Engineer: The target is a 2Fe-2S ferredoxin-type domain-containing protein from Alicyclobacillaceae: MNKIRFEPHGKTVDVRTGVSLLAAARSAKVMLPSKCGGRGACTTCKVQVQSETPLPPLSRMEKHMLSDRMVADGFRLGCQCNVTGDAVVTIPEDPLRRTIRLQLEAARREKEENQ

The starting binder is an antibody Fv: VH: EVQLVESGGGLVQPGGSLRLSCAASGFLFHFSTLNWVRQAPGKGLEWVGEIGNYAVDGTTHYAESVKGRFTISRDDSKNSLYLQMNSLKTEDTAVYYCARTGFPNFGGGKRRRALAPWGQGTTVTVSS VL: DIVMTQTPLSLSVTPGQPASISCKSSQSLYYFDSSNSLNWVLQKPGQSPQRLIYEVSNRFSGVPDRFSGSGSGTDFTLKISRVEAEDVGVYYCMQRPDLITFGQGTKLEIK

The two are predicted to dock like this:
């Protein structure tokens, strides 16, 4: 069994070696989108993985969808990356949500400055 | 204890070549992205280039000022990082540091994903 | 490339008084999980650079708690609550989401 901690949620699950990170997230009741149904044809299941064990080789789809810098920084597609050891898996903020949040924060700051 | 020790600096004429080494210990070298950073006399810090970890088969990137002249390599069996400098110019005169950065593909404490401690550097002087 | 702009470039501070250094980036340093990949480095006179703060606000081991970092997006600040003689040196901010770039440096001196 391998201990997988999901961030920022703080949830932990024990899973067997070979289980995908997507399946591990489902077991932990952590939302990890997969619009392509786990085929790696999209990047909605993108995660950042921190582990003291080497991750499995990139799938063909991961090589296509992830830049070298992202791979070096531990980014993987959750549906394409299997558990090989204990890991911390970080779920990114949705880009649209981030954009909306930043826009709302900017609007709030502007309102405060005009008061 | 995490250590990075630079060596191989010296005096060289313009147009010459020099190879720097960085010996690493105390961390998972093959999981780390490694960098060269330099500082010209009286100037600030300048990034020179990087070499990726095993996951990207050691892909390199360089500052525009050194592209085509400098080559970064690594030997994971020796925990060593190298900088081959060719066609040296006087503006390459600097103290050269190696640095570990990036978000390494390993767990442990959160601290280990940040910069490694800096070494003492090795001095390269390019002068006629 | 992401340009890092530090202000001021030089500070002269009486011991025991606070100091504040600003670092602005030309693009958001949001990297992934809402974290901002902004680090602070100190180079004391005659020494190699040493690490101070990672990911905006986290002190490295051995860094006194009088050092604090804050900010988000493009605007970041390093504060020293009470400057001591050992704090003299040049402070650099450094970004990581793209290829590493450094600010110009801020030289801190004691009055």
């Amino acid at each position: 069994m391998n201990k997988i901690r999901f961030e920022p949620h703080g949830k932990t699950v024990d899973v067997r070696t070979g289980v995908s990170l997507l399946a591990a997230a489902r077991s932990a009741k952590v939302m990890l989108p997969s619009k392509c149904g786990g085929r790696g044809a999209c990047t909605t299941c993108k995660v950042q993985v921190q582990s003291e064990t080497p991750l499995p080789p990139l799938s063909r789809m991961e090589k296509h969808m992830l830049s070298d810098r992202m791979v070096a920084d531990g980014f993987r597609l959750g549906c394409q990356c299997n558990v090989t050891g204990d890991a911390v898996v970080t779920i990114p903020e949705d880009p649209l949500r981030r954009t909306i949040r930043l826009q709302l924060e900017a609007a709030r700051r502007e309102k405060e400055e005009n008061q | 204890e995490v250590q990075l020790v630079e060596s191989g600096g010296g005096l060289v004429q313009p147009g010459g070549s020099l190879r720097l080494s960085c010996a690493a210990s105390g961390f998972l070298f093959h999981f780390s992205t490694l960098n060269w950073v330099r500082q010209a006399p009286g100037k600030g810090l300048e990034w020179v280039g990087e070499i990726g970890n095993y996951a990207v088969d050691g892909t390199t990137h360089y500052a525009e000022s050194v592209k085509g002249r400098f080559t970064i390599s690594r030997d994971d069996s020796k925990n060593s990082l190298y900088l081959q400098m060719n066609s040296l110019k006087t503006e390459d005169t600097a103290v050269y540091y190696c640095a570990r950065t990036g978000f390494p593909n390993f767990g442990g404490g959160k601290r280990r994903r940040a910069l490694a401690p800096w070494g003492q550097g090795t001095t390269v002087t390019v002068s006629s | 490339d992401i340009v890092m702009t530090q202000t001021p470039l030089s500070l002269s501070v009486t011991p025991g008084q606070p100091a504040s250094i600003s670092c602005k980036s030309s693009q958001s340093l949001y990297y992934f999980d809402s974290s901002n990949s902004l680090n602070w480095v100190l180079q004391k006179p005659g020494q190699s650079p040493q690490r101070l703060i990672y990911e905006v606000s986290n002190r490295f081991s051995g860094v006194p708690d009088r050092f604090s970092g804050s900010g988000s997006g493009t605007d970041f600040t390093l504060k020293i609550s009470r400057v001591e003689a050992e704090d003299v040196g040049v402070y650099y901010c450094m970004q990581r989401p793209d290829l590493i770039t450094f600010g110009q440096g801020t030289k801190l001196e004691i009055k």

Where does it sit?

Analyst: Numbering runs sequentially along each chain; binder residues carry VH or VL, and the rest are the target's. VH loops meet the Glu52 to Leu55 loop and the Asp68 to Asp73 helix, while VL reaches Asp73 and Phe75. No experimental data stand behind these structures or binding outcomes; all are predictions.

Engineer: Could you tell me whether VH N53I, A55Y, F103K and F106K together improve affinity?

Analyst: No, predicted affinity drops sharply, so the start remains the incumbent. VH Asn53 hydrogen-bonds to the Ala72 backbone, VH Phe103 rests against Gln48, Gln50 and Asp73, and the other two barely reach the target. The candidate has no reliable pose, so the cause is unclear.

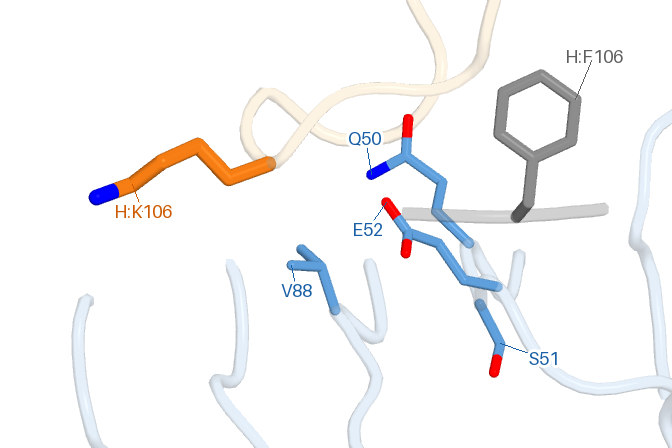
VH F106K, overlaid on the earlier pose near target Gln50, Ser51, Glu52 and Val88, with the old side chain gray, the new orange and target residues blue. The close-ups each come from a single predicted structure, whose polar contacts are dashed; the discussion ignores those that don't recur across predictions.

Engineer: Does the VH G52Y candidate hold onto the target as well as before?

Analyst: Yes, and the prediction is even better, making it the incumbent. Glycine has no steady contact, whereas tyrosine lies against Asp68, Arg69 and Ala72, probably filling space beside the helix. The pose shifts: VL Arg96 gains a backbone hydrogen bond with Arg69, and VH Asn53 loses its bond to Ala72.

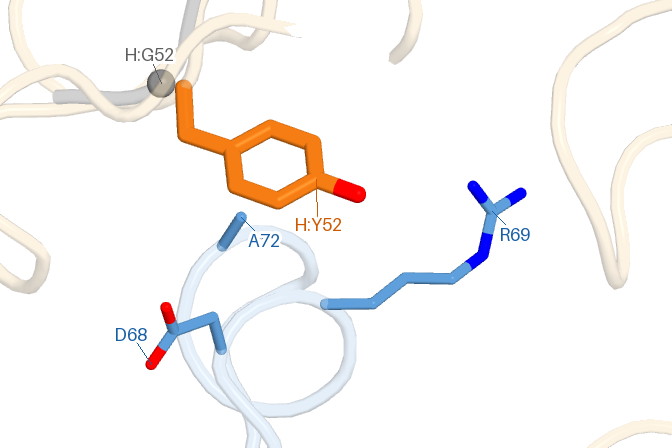
VH G52Y with target Asp68, Arg69 and Ala72.

Engineer: For VH N105R, which way does binding move?

Analyst: Neither way appreciably, as computed, and the incumbent stays. Asparagine has no steady contact and arginine only grazes Gln50, so the added charge seems to find no partner.

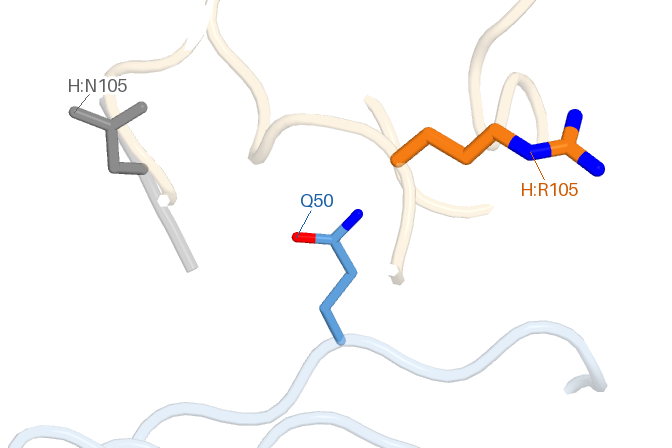
VH N105R near target Gln50, with the old binder overlaid on the new pose.

Engineer: Does VH Y52M with VL F32L, S34M and S57Q improve affinity?

Analyst: No, predicted affinity is steady, so none is kept. VH Met52 covers the same helix residues as tyrosine, suggesting that uncharged bulk suits this spot. VL Leu32 loses phenylalanine's packing on Leu66, Met70 and Phe75, while VL Met34 picks up Phe75 and Pro92, perhaps compensating. VL Gln57 makes no steady contact.

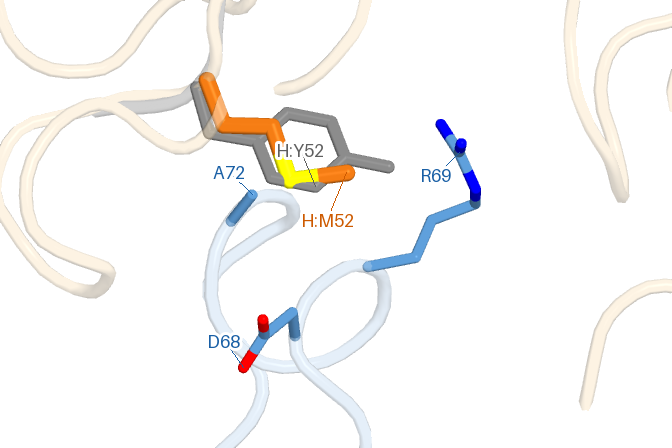
VH Y52M with target Asp68, Arg69 and Ala72.

Engineer: With VH F31Y, Y52E and F103S plus VL S34G, does it hold on as well?

Analyst: No, it is predicted to hold far less well, with no dependable pose. The incumbent's VH Phe31 lies on Gln50 and Leu55, and VH Phe103 on Asp73. Replacing VH Tyr52 with glutamate may repel Asp68, but that effect is not isolated.

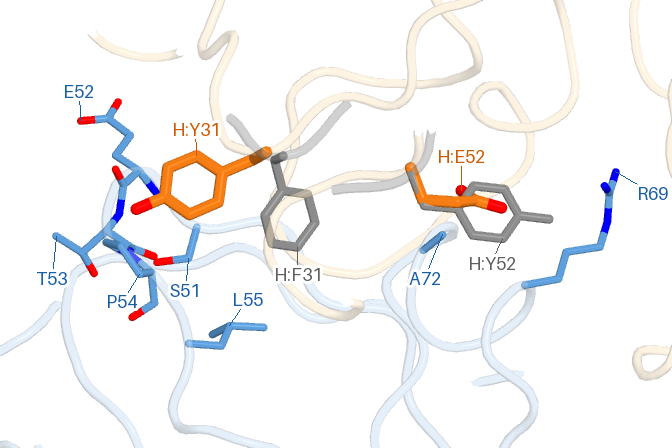
VH F31Y and Y52E, overlaid on the earlier pose near target Ser51 to Leu55, Arg69 and Ala72.

Engineer: What direction does binding take with VL Y30N and P97D?

Analyst: Upward: predicted binding improves, and both join the incumbent. VL position 30 has no steady contact either way, and VL Asp97 only brushes Arg69, where proline has a backbone hydrogen bond. Elsewhere, VH Phe106 gains Val88. A negative charge near Arg69 could help, but the contacts don't clearly explain the gain.

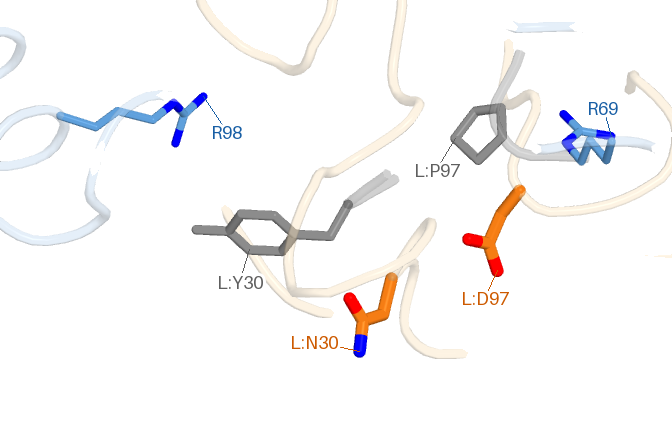
VL P97D and Y30N with target Arg69 and Arg98.

Engineer: Is affinity improved by VH Y54M, V56D and G108R with VL R96W?

Analyst: No, computed affinity falls steeply, and no credible pose emerges. The candidate removes VH Tyr54's hydroxyl, a likely partner for the Leu55 backbone, and VL Arg96's salt bridge to Asp73. It also puts an acid where VH Val56 meets Asp68 and Val71. Any of these could hurt.

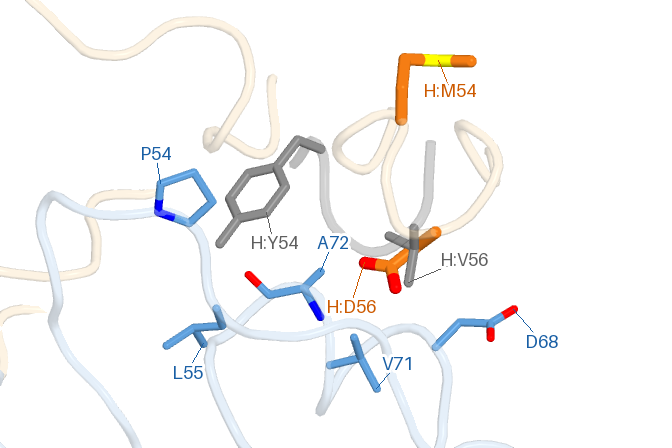
VH V56D and Y54M with target Pro54, Leu55, Asp68, Val71 and Ala72.

Engineer: Does the candidate with VH L28S and F103R keep its hold?

Analyst: Yes, about as well by prediction, so the incumbent stands. Serine reduces leucine's packing on Glu52 to a graze. VH Phe103 now only skims Gln48 and Asp73, and arginine likewise skims Gln48 and Thr90. Neither original side chain looks essential in this pose.

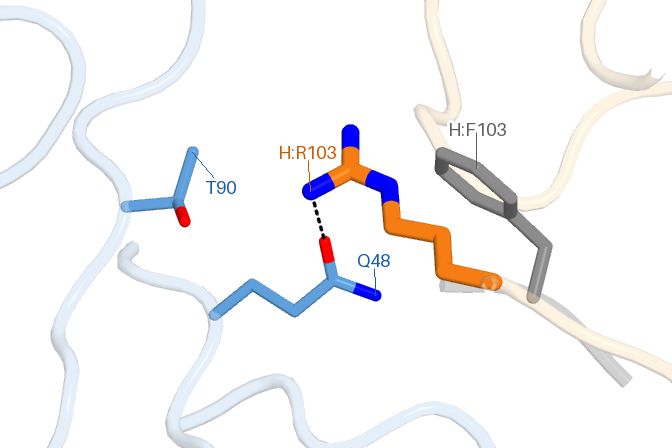
VH F103R near target Gln48 and Thr90, with the old binder overlaid on the new pose.

Engineer: For VH R111L, is binding up or down?

Analyst: No directional change is predicted, and it is not kept. Arginine has no stable contact; leucine brushes Gln50 while VH Phe31 loses that residue, apparently a small exchange.

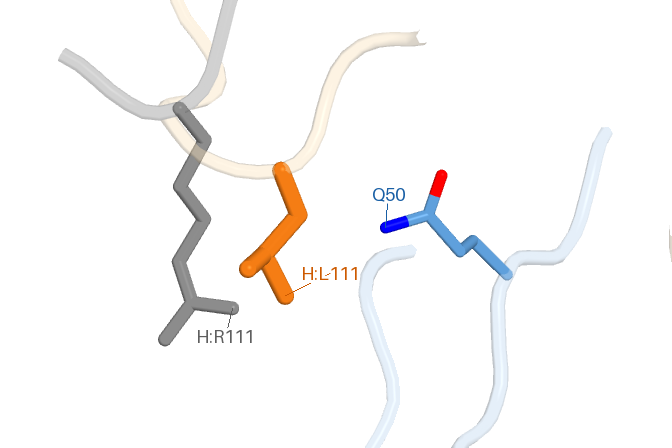
VH R111L near target Gln50, with the old binder overlaid on the new pose.

Engineer: Can you tell me whether VH V56F improves affinity?

Analyst: No, predicted affinity drops greatly. Valine fits against Asp68 and Val71, whereas the phenylalanine candidate cannot be placed with confidence. This lone substitution suggests that the space against the helix takes a compact hydrophobic group but not a ring.

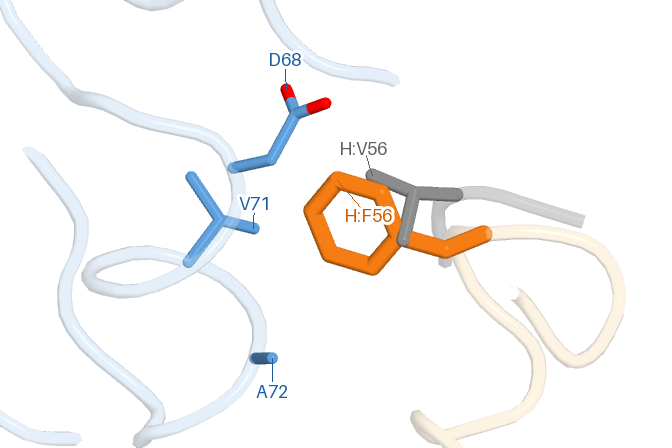
VH V56F with target Asp68, Val71 and Ala72.

Engineer: Does VH Y54I hold on as well as the incumbent?

Analyst: No, it is expected to hold less well. Tyrosine lies against Pro54 and hydrogen-bonds to the Leu55 backbone; isoleucine keeps neither contact. Aromatic rings stack well on proline, and isoleucine lacks both ring and hydroxyl, which probably explains the loss.

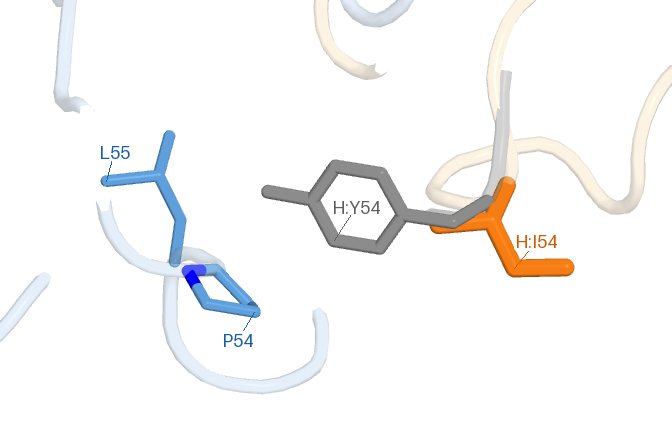
VH Y54I with target Pro54 and Leu55.

Engineer: Which way does binding go with VH Y52R, F106T and G108S plus VL R96L?

Analyst: Downward: modelled binding deteriorates badly, leaving no trustworthy pose. The candidate gives up VH Tyr52's ring on the helix, VH Phe106's ring on Gln50 and Val88, and VL Arg96's salt bridge. VH Arg52 might also repel Arg69, though these effects cannot be separated.

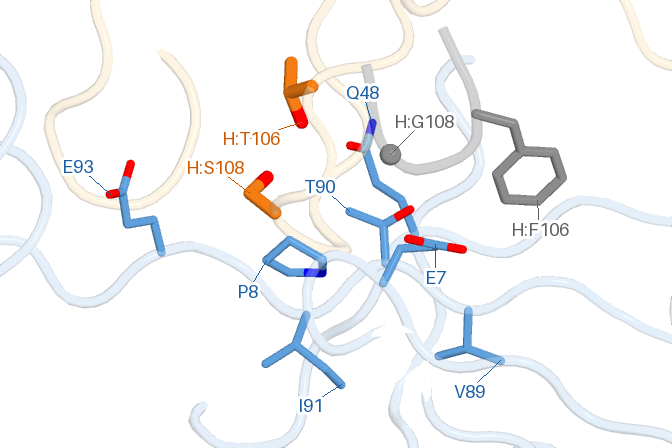
VH F106T and G108S, overlaid on the earlier pose near target Glu7, Pro8, Gln48, Val89 to Ile91 and Glu93.

Engineer: Does VL Y31R raise affinity?

Analyst: No, computed affinity is steady, and the incumbent remains. Tyrosine leans on Arg69 and hydrogen-bonds to Asp73, while arginine makes no lasting contact. The contacts don't explain why that loss costs so little.

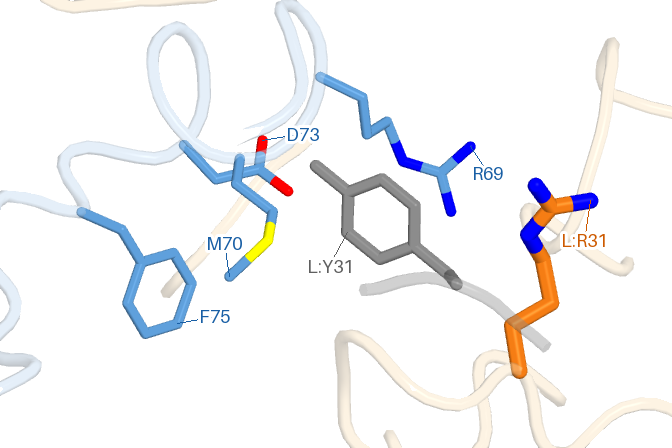
VL Y31R with target Arg69, Met70, Asp73 and Phe75.

Engineer: With VH R113K and VL F32I, S35H and E55Q, is the hold as good?

Analyst: Yes, and even better by prediction, so this becomes the incumbent. VL Ile32 keeps phenylalanine's hydrophobic contacts with Met70 and Phe75 but drops Lys46. VL His35 settles against Arg98 and Leu102, where serine has no steady contact, and VL Gln55 turns a graze of Arg98 into a backbone hydrogen bond. VH position 113 stays out of contact. Elsewhere, VH His30 gains a hydrogen bond to the Glu52 backbone, and VH Tyr52 one to Arg69. The wider footprint plausibly helps, but the credit belongs to the set.

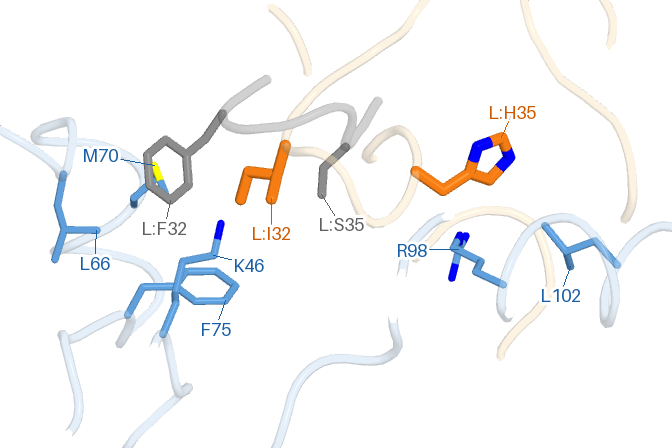
VL F32I and S35H with target Lys46, Leu66, Met70, Phe75, Arg98 and Leu102.

Engineer: What is the direction for VH H30T, T33W and N105M with VL S34Y?

Analyst: Downward: predicted binding deteriorates greatly. VH Thr30 loses histidine's hydrogen bonds to the Ser51 and Glu52 backbone, and VH Met105 loosens contact with Gln50. VH Trp33 gains Arg69, Ala72 and Asp73, and VL Tyr34 gains Glu93 and Asp94, but the pose shifts. The added bulk may pull VH away from the target loop.

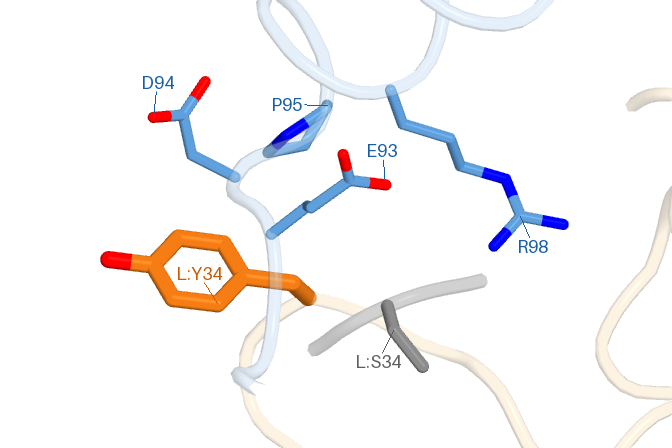
VL S34Y with target Glu93, Asp94, Pro95 and Arg98.

Engineer: Would VH F103Q with VL D33Y, R96Y and D97S improve affinity?

Analyst: No, expected affinity drops heavily. VL Tyr96 keeps a backbone bond with Arg69 but cannot form the Asp73 salt bridge, and VH Gln103 loses packing on Gln48 and Asp73. In the shifted pose, VL Tyr33 meets Lys46 and Pro92, and VL Ser97 gains a backbone bond with Arg69, apparently too little to compensate.

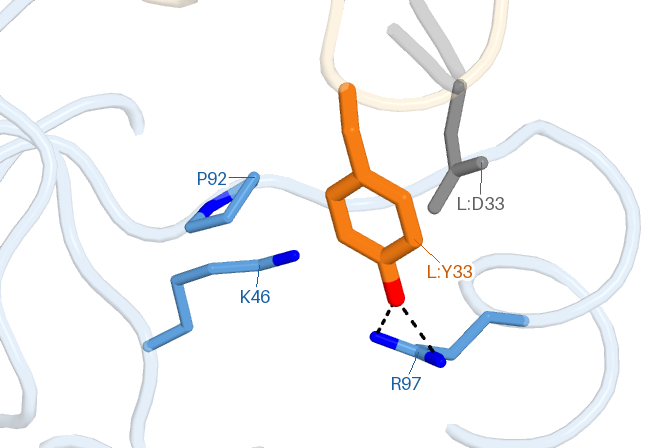
VL D33Y near target Lys46, Pro92 and Arg97, with the old binder overlaid on the new pose.

Engineer: Does VH L28Y with VL Y31L hold on as well as before?

Analyst: No, the modelled hold is weaker. VH Tyr28 adds Ser51 to leucine's contacts with Gln50 and Glu52, but VL Leu31 loses tyrosine's bonds to Arg69 and Asp73. The pose shifts, separating VL Ile32 from Phe75 and VL His35 from Arg98. Since VL Y31R is tolerated in an earlier incumbent, losing tyrosine may not be the whole cause.

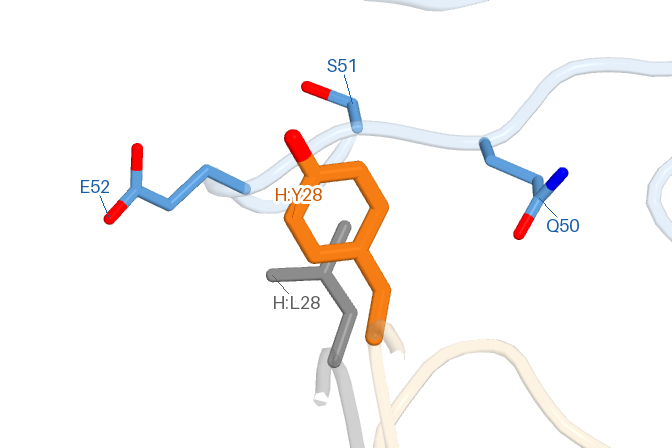
VH L28Y with target Gln50, Ser51 and Glu52.

Engineer: Which design is best overall?

Analyst: The incumbent, carrying VH G52Y and R113K with VL Y30N, F32I, S35H, E55Q and P97D. It is predicted to bind far better than the start, with moderate confidence in its interface: VH: EVQLVESGGGLVQPGGSLRLSCAASGFLFHFSTLNWVRQAPGKGLEWVGEIYNYAVDGTTHYAESVKGRFTISRDDSKNSLYLQMNSLKTEDTAVYYCARTGFPNFGGGKRRKALAPWGQGTTVTVSS VL: DIVMTQTPLSLSVTPGQPASISCKSSQSLNYIDSHNSLNWVLQKPGQSPQRLIYQVSNRFSGVPDRFSGSGSGTDFTLKISRVEAEDVGVYYCMQRDDLITFGQGTKLEIK

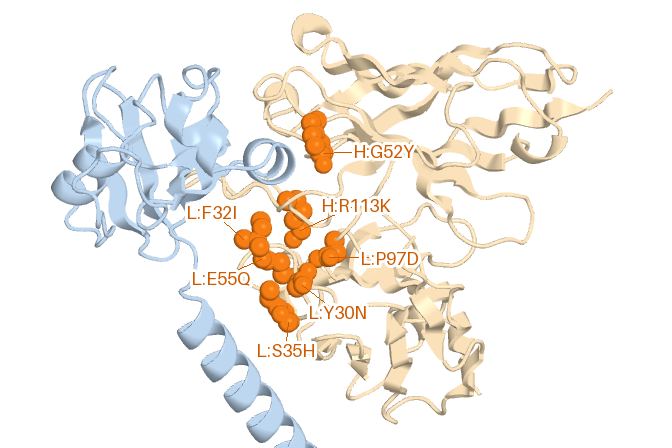
The final complex, with the target pale blue, the binder pale orange and side chains that differ from the start as orange spheres.

Engineer: What does this target want from a binder?

Analyst: The predictions most clearly favor a large uncharged side chain at VH 52 against Asp68, Arg69 and Ala72, tyrosine at VH 54 for Pro54 and Leu55, and compact valine at VH 56 beside Val71. Less directly, from grouped substitutions, they favor VH His30 bonding to the Ser51 and Glu52 backbone, VL Arg96 pairing with Asp73, a hydrophobic residue at VL 32 on Met70 and Phe75, and VL His35 and Gln55 reaching Arg98.

They disfavor phenylalanine at VH 56 and isoleucine at VH 54. Every candidate that puts a charge at VH 52 or replaces VL Arg96 also fares far worse in prediction, though always alongside other substitutions.